Scientist: This site on a MobA-like NTP transferase domain-containing protein from Chloroflexota sets greasy helices beside charged loops. A nanobody must cover the former while compensating any polar groups it strips of water.

The target is: MHCMILAGGTVGPDDPLYAYTQGRPKALIDMAGQTMLERVVAALQGSPHVEDIVVVGIPAETLADAGLSFARPIAALPDAGSMIANMLAGAAWLRHNRPGAEVILGCSADIPTITRQTVDEFVEACRPWDKGVYYNLVSRARLEARFPNSRRTYSRYRDVEAAGGDMVIARLDVLDNNRALIDSLTKARKQPWRIAALVGPRLLIKFLFHRVTITDIEHTAGRIIGAPVKVILDGPPELAMDADKPFQVDILRADIAHHHTTL

The starting nanobody is: QVQLQESGGGLVQAGGSLRLSCAASRSLDGILGLNWYRQPPGMQRELVATIIIEGLILYADSVKGRFTISRDRARNTVYLQMNSLKPEDTGVYYCNALVFSLRSLQFQHYWGQGTQVTVSS

Predicted structure:
Amino acid sequence: MHCMILAGGTVGPDDPLYAYTQGRPKALIDMAGQTMLERVVAALQGSPHVEDIVVVGIPAETLADAGLSFARPIAALPDAGSMIANMLAGAAWLRHNRPGAEVILGCSADIPTITRQTVDEFVEACRPWDKGVYYNLVSRARLEARFPNSRRTYSRYRDVEAAGGDMVIARLDVLDNNRALIDSLTKARKQPWRIAALVGPRLLIKFLFHRVTITDIEHTAGRIIGAPVKVILDGPPELAMDADKPFQVDILRADIAHHHTTL
Amino acid sequence: QVQLQESGGGLVQAGGSLRLSCAASRSLDGILGLNWYRQPPGMQRELVATIIIEGLILYADSVKGRFTISRDRARNTVYLQMNSLKPEDTGVYYCNALVFSLRSLQFQHYWGQGTQVTVSS
């Protein structure tokens, strides 16, 4: 399946990560001798499940100027102004350049500890790839065992405390068939009632009482998008350990330096 | 990212009142729910009051009519007015913000450190 990497957004001088980025794209942060983007691409290109890769959010000339090294060529698209706009741009590129593609692999650029085995574990857990969206959750127990003192934010469900993983398998037509939904989610930052209208107040109340199950999530998401949704519990912890804060960058650099070789 | 800090806890006699305050590190705009939870001694944390969906207010049955949740958007502060306090209201009270993250596609809770409320008989 083809892969879309979301690598957009800027880190301003007031963001604690600015000391690490120095005004460059976040995906170009050094992770023990290679950039975050190089490590994510290497893990993906090492998997037999992964075909072509499009990186959305960094101009092709910026990647060329950075002198990055990849095992196979990648496509690059500039930042379209938001994560949602970048997803739509990547989907449009894949539709135009890979017209037979139906199911894609999506991930963020800030999970630099993933390996080929991480990618293969997730992709194999999603077989036979016949649902609209495969999302993953990583339990607190599994994530803290792999990354002690991660300071990751967790959500409390009825039976598990978990963090969202940054890798998905989805049908391309889910994005096209849900443009109004995508617009609603973009506006939800300032109009939270839009989220309540989508999920219904019953699910929100259940979540406040710690009563939401994984099945509740699958059912509600499936109703909203009009296609079957599967949640993979308990995915590889590397999928949920992203580089959002300085201490996380430090943890991830140390882990890569100790446990990983360049792929 | 939301950092929350509670204040206003303490010791009070049954029938008394307390007002808890929760200062947020950011604007309350875009926060899906503003909540108070409590953890009674030896028990699990339970929802006390919520403001969700820009003004839907709900209370646990045990506090309904006695407690009032409110917010001051200008001060980025959430309040819990607790009247007619009972010994059963004793516990650690936590401020909580519910946010939906587009990036992780999850509902996320942000918690304060908690403030102790003790109601003596």

Colleague: The structures and binding effects, however plausible, are computed rather than measured. Numbering runs sequentially along each chain, without an antibody scheme.

Scientist: Binder I31 in CDR1 grazes target P192, L56 in CDR2 has no steady partner, and the backbone of S104 in CDR3 hydrogen-bonds to target Y135. Does I31L+L56T+S104H sacrifice binding strength?

Colleague: No, predicted strength improves, and all three mutations carry forward. H104 keeps the backbone bond and adds hydrogen bonds to target R152 and D242. Its longer polar side chain may explain the gain, though no mutation is tested alone.

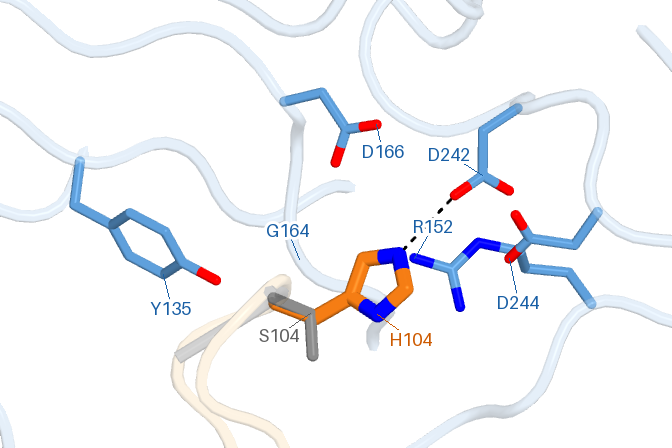
S104H near target Y135, R152 and D242, with the old side chain gray, the new orange and target residues blue. Throughout, dashed lines are the polar contacts of just the one model drawn; some don't hold up in repeat predictions, and the text doesn't count them.

Scientist: Binder L32 in CDR1 touches target P192 and I195. In CDR3, R103 pairs with target D110, D166, D242 and D244, while H104 holds target R152 and D242. Does L32F+R103K+H104K improve binding?

Colleague: No, it is predicted to be roughly neutral and isn't kept. F32 meets target I195 and A196. Both lysines form salt bridges, but K104 sits near positive target R152, so gains and costs may cancel.

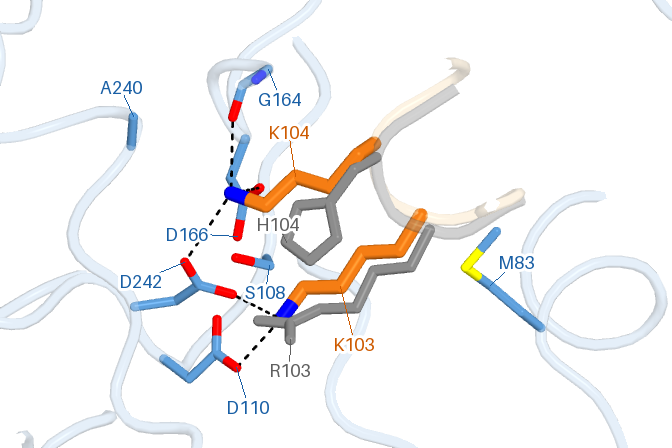
R103K and H104K near target D110, D166 and D242.

Scientist: Binder L32 and CDR3's F100 share target I195, while CDR3's Q108 touches target T153. Is L32V+F100Y+Q108N better, worse or the same as the best design so far?

Colleague: Worse, by prediction. Those contacts persist, but the shorter V32 loses target P192, suggesting thinner coverage of the helix.

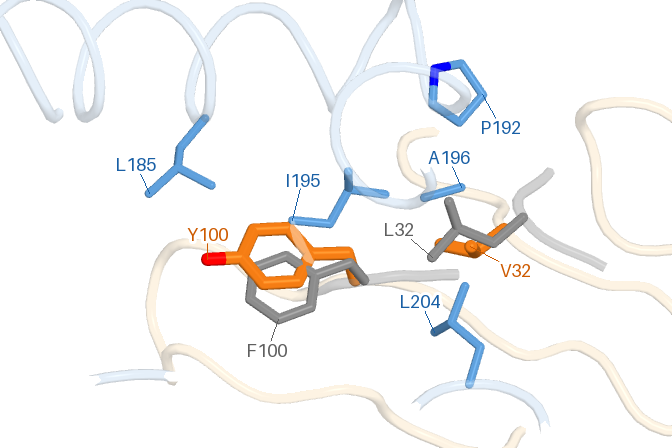
L32V and F100Y near target P192 and I195.

Scientist: Binder G30 in CDR1 grazes target P192, T50 in CDR2 meets target L208, and L105 in CDR3 rests on target Y135. Which way does G30I+T50F+L105Y shift affinity?

Colleague: Downward; predicted affinity drops sharply. I30 still only grazes its partner, F50 retains target L208, and Y105 loosens against target Y135. The aromatic rings may fit poorly where smaller side chains sat.

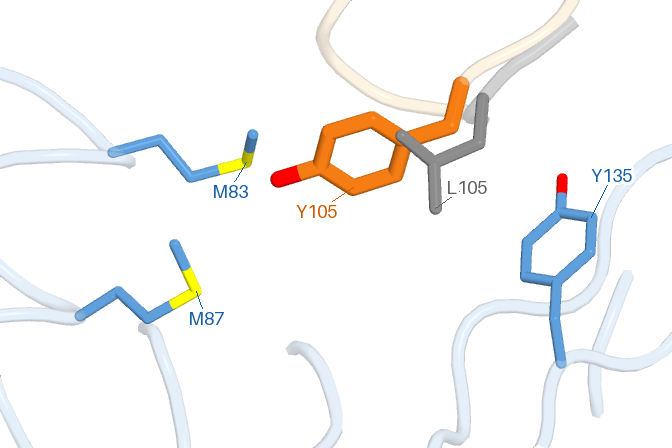
L105Y near target M83, M87 and Y135.

Scientist: In CDR1, D29 skims target P192 and N35 skims target L208, while CDR2's L58 touches target I205. Does D29L+N35E+L58I sacrifice binding strength?

Colleague: Yes, much predicted strength is lost. E35 presses against target L208, while binder Y37, L47 and T50 lose their hold on it. Putting a charge against that leucine is a likely cost.

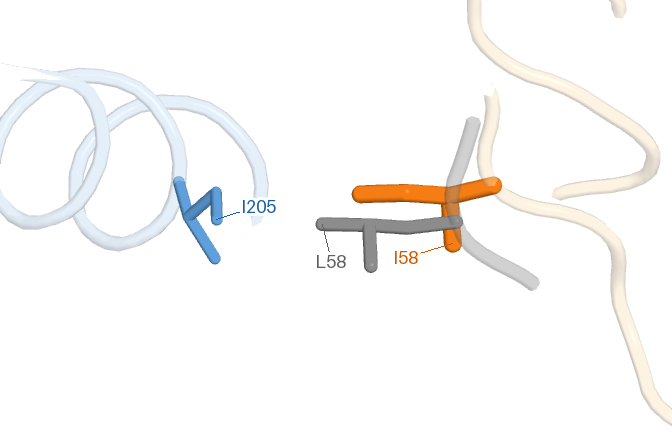
L58I beside target I205.

Scientist: Binder L32 and F100 both cover target I195, and I53 in CDR2 touches target W193. Does L32I+I53N+F100I improve binding?

Colleague: No, modelled binding worsens. I100 keeps target I195, but I32 shifts to target L204 and N53 leaves target W193. Reduced hydrophobic coverage may outweigh a new salt bridge from binder D29 to target R189.

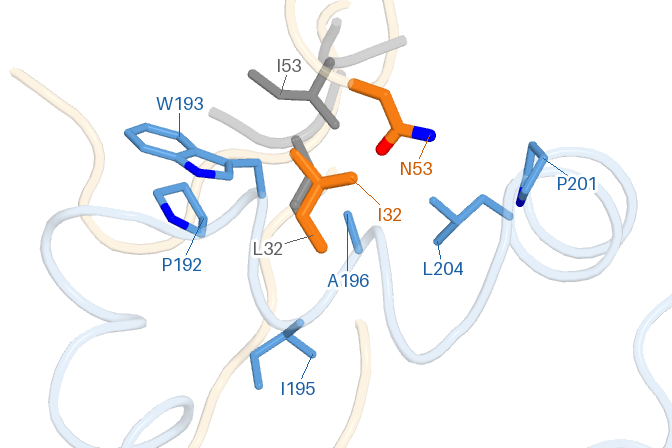
L32I and I53N near target W193, I195 and L204.

Scientist: Binder N35 lies at the edge of target L208, while CDR2's I52 and L58 share target I205. How does N35Y+I52L+L58I compare with the best design so far?

Colleague: Far worse in the prediction. The variant cannot be placed reliably on the target, so contacts offer no explanation.

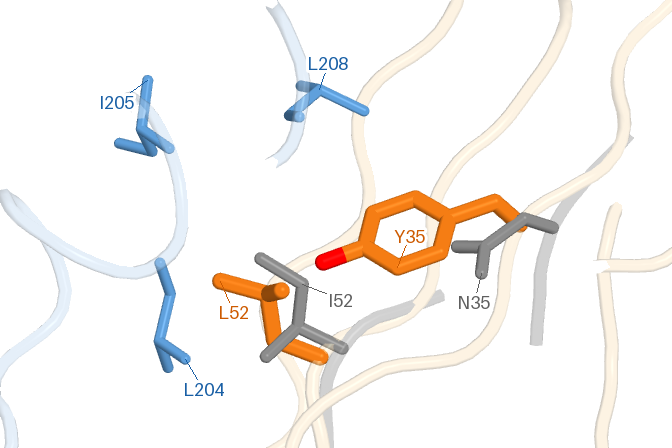
I52L and N35Y with target L204, I205 and L208.

Scientist: Binder L32 covers target P192 and I195, and I52 and L58 meet target I205. Predict how L32E+I52T+L58Y shifts affinity.

Colleague: Downward; affinity is expected to drop. Y58 adds target F209, but T52 loses steady contact. E32 keeps its nonpolar neighbours, probably paying to shed water from its charge.

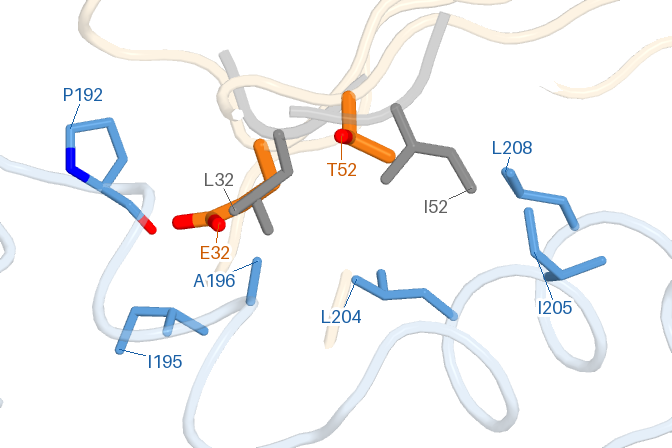
L32E and I52T near target P192, I195 and I205.

Scientist: Binder N35 skims target L208, while CDR3's L98 and F100 rest on target F207 and I195, respectively. Does N35R+L98Q+F100N sacrifice binding strength?

Colleague: Yes, the predicted loss is large. No dependable binding arrangement emerges, so blaming polar groups on a greasy surface is only a chemical inference.

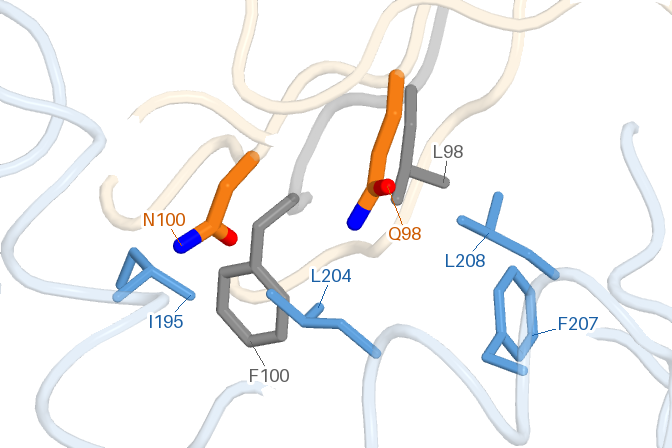
L98Q and F100N, laid onto the earlier design's pose, near target I195 and F207.

Scientist: Binder L58 touches target I205, R103 pairs with the target's aspartates, and CDR3's F107 nestles among target I195, V199, L204 and F207. Does L58G+R103Y+F107Y improve binding?

Colleague: No, predicted binding worsens, and the binder shifts. G58 makes little contact, Y107 keeps target L204 and F207, and Y103 lies against target S82 and M83. Losing the salt bridges probably contributes.

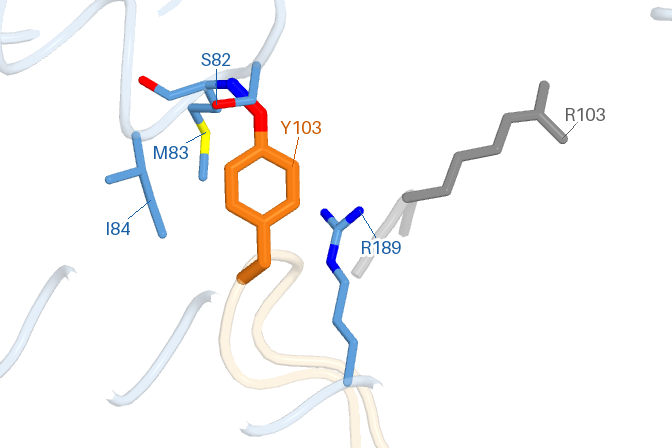
R103Y near target S82 and M83, with the old binder laid onto the new pose.

Scientist: In CDR3, L102 touches target L185, and F107 combines its hydrophobic contacts with a backbone bond to target S155. Is L102G+F107M better, worse or the same?

Colleague: Worse, as modelled. G102 loses target L185, M107 retains only target L204, and binder H104 releases target R152 and D242. Glycine's flexibility may unsettle the loop.

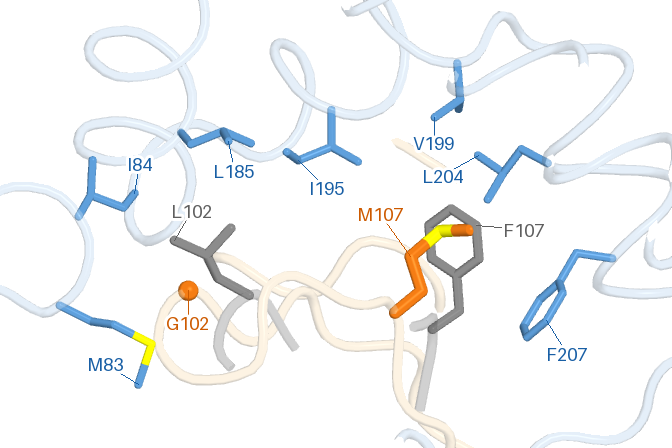
F107M and L102G near target L185, L204 and F207.

Scientist: Binder F107 shares target F207 with its CDR3 neighbour H109. In which direction does F107L+H109Q move affinity?

Colleague: Upward; predicted affinity rises greatly, and both mutations carry forward. L107 keeps target L204, F207 and the backbone bond to S155. Q109 retains target F207 and hydrogen-bonds to target H210. A compact hydrophobe and an added polar bond may suit this corner, though their contributions aren't separated.

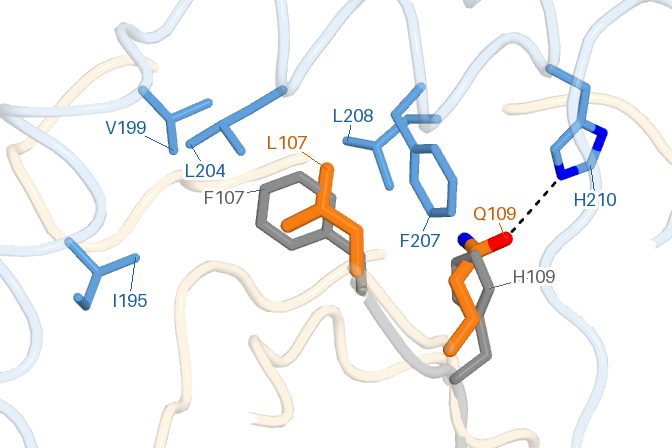
F107L and H109Q near target L204, F207 and H210.

Scientist: In the best design so far, G30 grazes target P192, I52 touches target L204, and R103 pairs with target D110 and D244. Does G30I+I52L+R103K sacrifice binding strength?

Colleague: No, computed strength improves, and all three are kept. I30 covers target A188, R189, P192 and I195, L52 spans target P201, L204 and I205, and K103 adds target D242. Broader packing and charge pairing plausibly help. Each mutation also appears in an earlier, discarded variant, so the surrounding sequence matters.

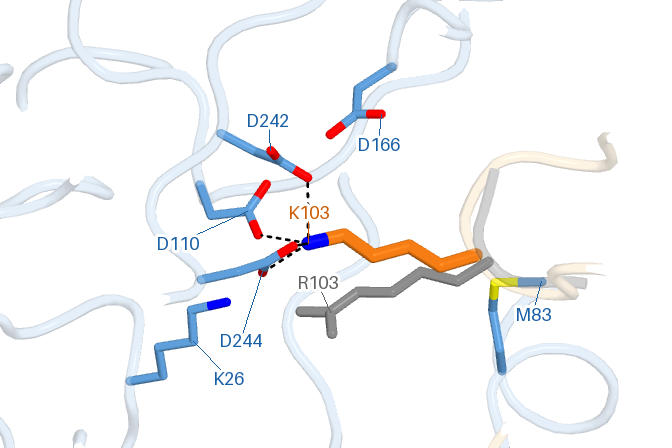
R103K near target K26, D110, D242 and D244.

Scientist: Binder L52 now spans that patch, L98 touches target L204, F207 and L208, and F100 covers target I195. Does L52F+L98F+F100G improve binding?

Colleague: No, predicted binding is far worse. F52 moves to target L208, F98 loses target L204, and G100 hardly reaches target I195. The rings may crowd one area while glycine leaves a gap in another.

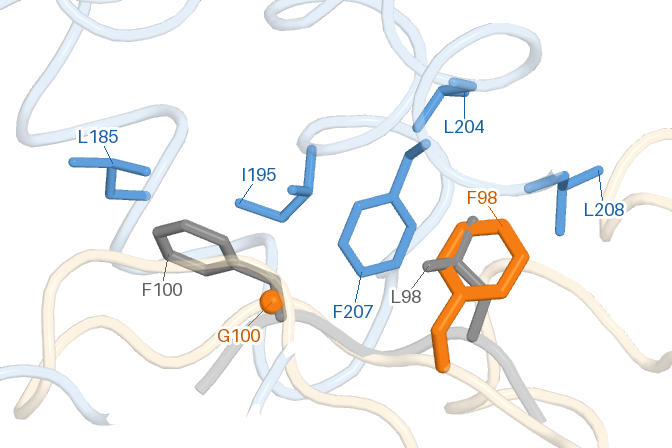
L98F and F100G near target I195, L204, F207 and L208.

Scientist: Binder I30 lies across the patch around target P192, T50 meets target L208, and Q109 bonds to target H210. Is I30L+T50S+Q109W better, worse or the same?

Colleague: Much worse, by prediction. L30 keeps only target A188, and S50 scarcely reaches target L208. W109 touches target F207, L208 and H210 without the hydrogen bond. Its bulk apparently cannot make up for these losses.

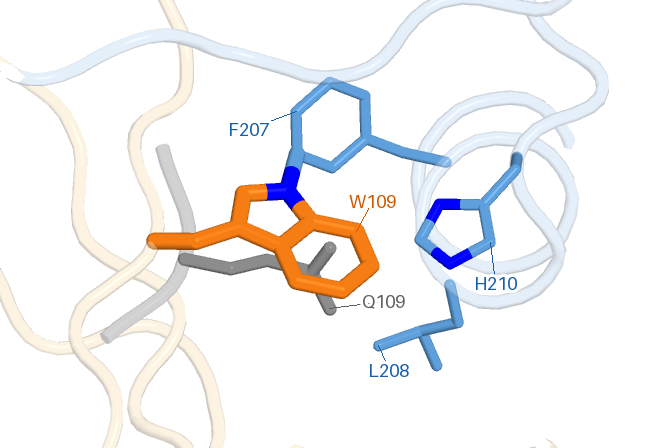
Q109W near target F207, L208 and H210.

Scientist: Binder I53 touches target P192 and W193, and L58 touches target I205 and F209. Which way does I53S+L58A shift affinity?

Colleague: Neither way; predicted affinity is about unchanged, and the variant isn't kept. S53 retains target P192, and A58 grazes target I205. Binder E54 and T56 pick up target W193 and P201, perhaps compensating.

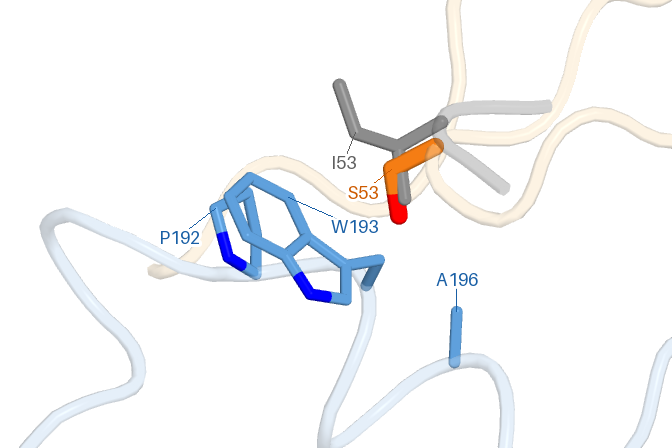
I53S near target P192, W193 and A196.

Scientist: Which design comes out best overall?

Colleague: The one carrying G30I+I31L+I52L+L56T+R103K+S104H+F107L+H109Q. It is predicted to bind far better than the start, with a confidently modelled interface.

Its sequence is: QVQLQESGGGLVQAGGSLRLSCAASRSLDILLGLNWYRQPPGMQRELVATILIEGTILYADSVKGRFTISRDRARNTVYLQMNSLKPEDTGVYYCNALVFSLKHLQLQQYWGQGTQVTVSS

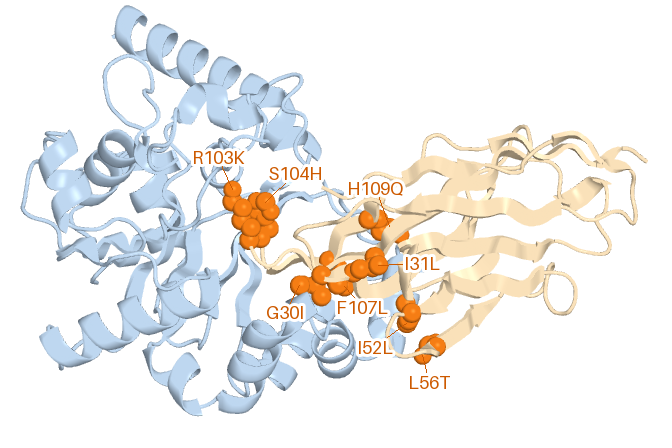
The final complex, with the target pale blue, the binder pale orange and side chains that differ from the start as orange spheres.

Scientist: What does this target want from a binder?

Colleague: The predictions favor aliphatic side chains at binder positions 30, 32, 52, 98 and 107, along with F100, covering the target's helical surface from A188 to L208. Around target L208, they favor the binder's modest N35 and T50, with framework Y37 hydrogen-bonding to the target backbone.

For the polar contacts, they favor a positive side chain at binder 103 facing the target's aspartates, histidine at 104 bonding to target D242, and glutamine at 109 bonding to target H210. Binder positions 53 and 58 seem more forgiving of smaller residues.

Because mutations come in groups, the warnings are inferences. The predictions disfavor charge or bulk at binder 35, charge at 32, large rings at 50, 52, 98, 105 or 109, glycine at 100 or 102, and loss of the positive charge at 103.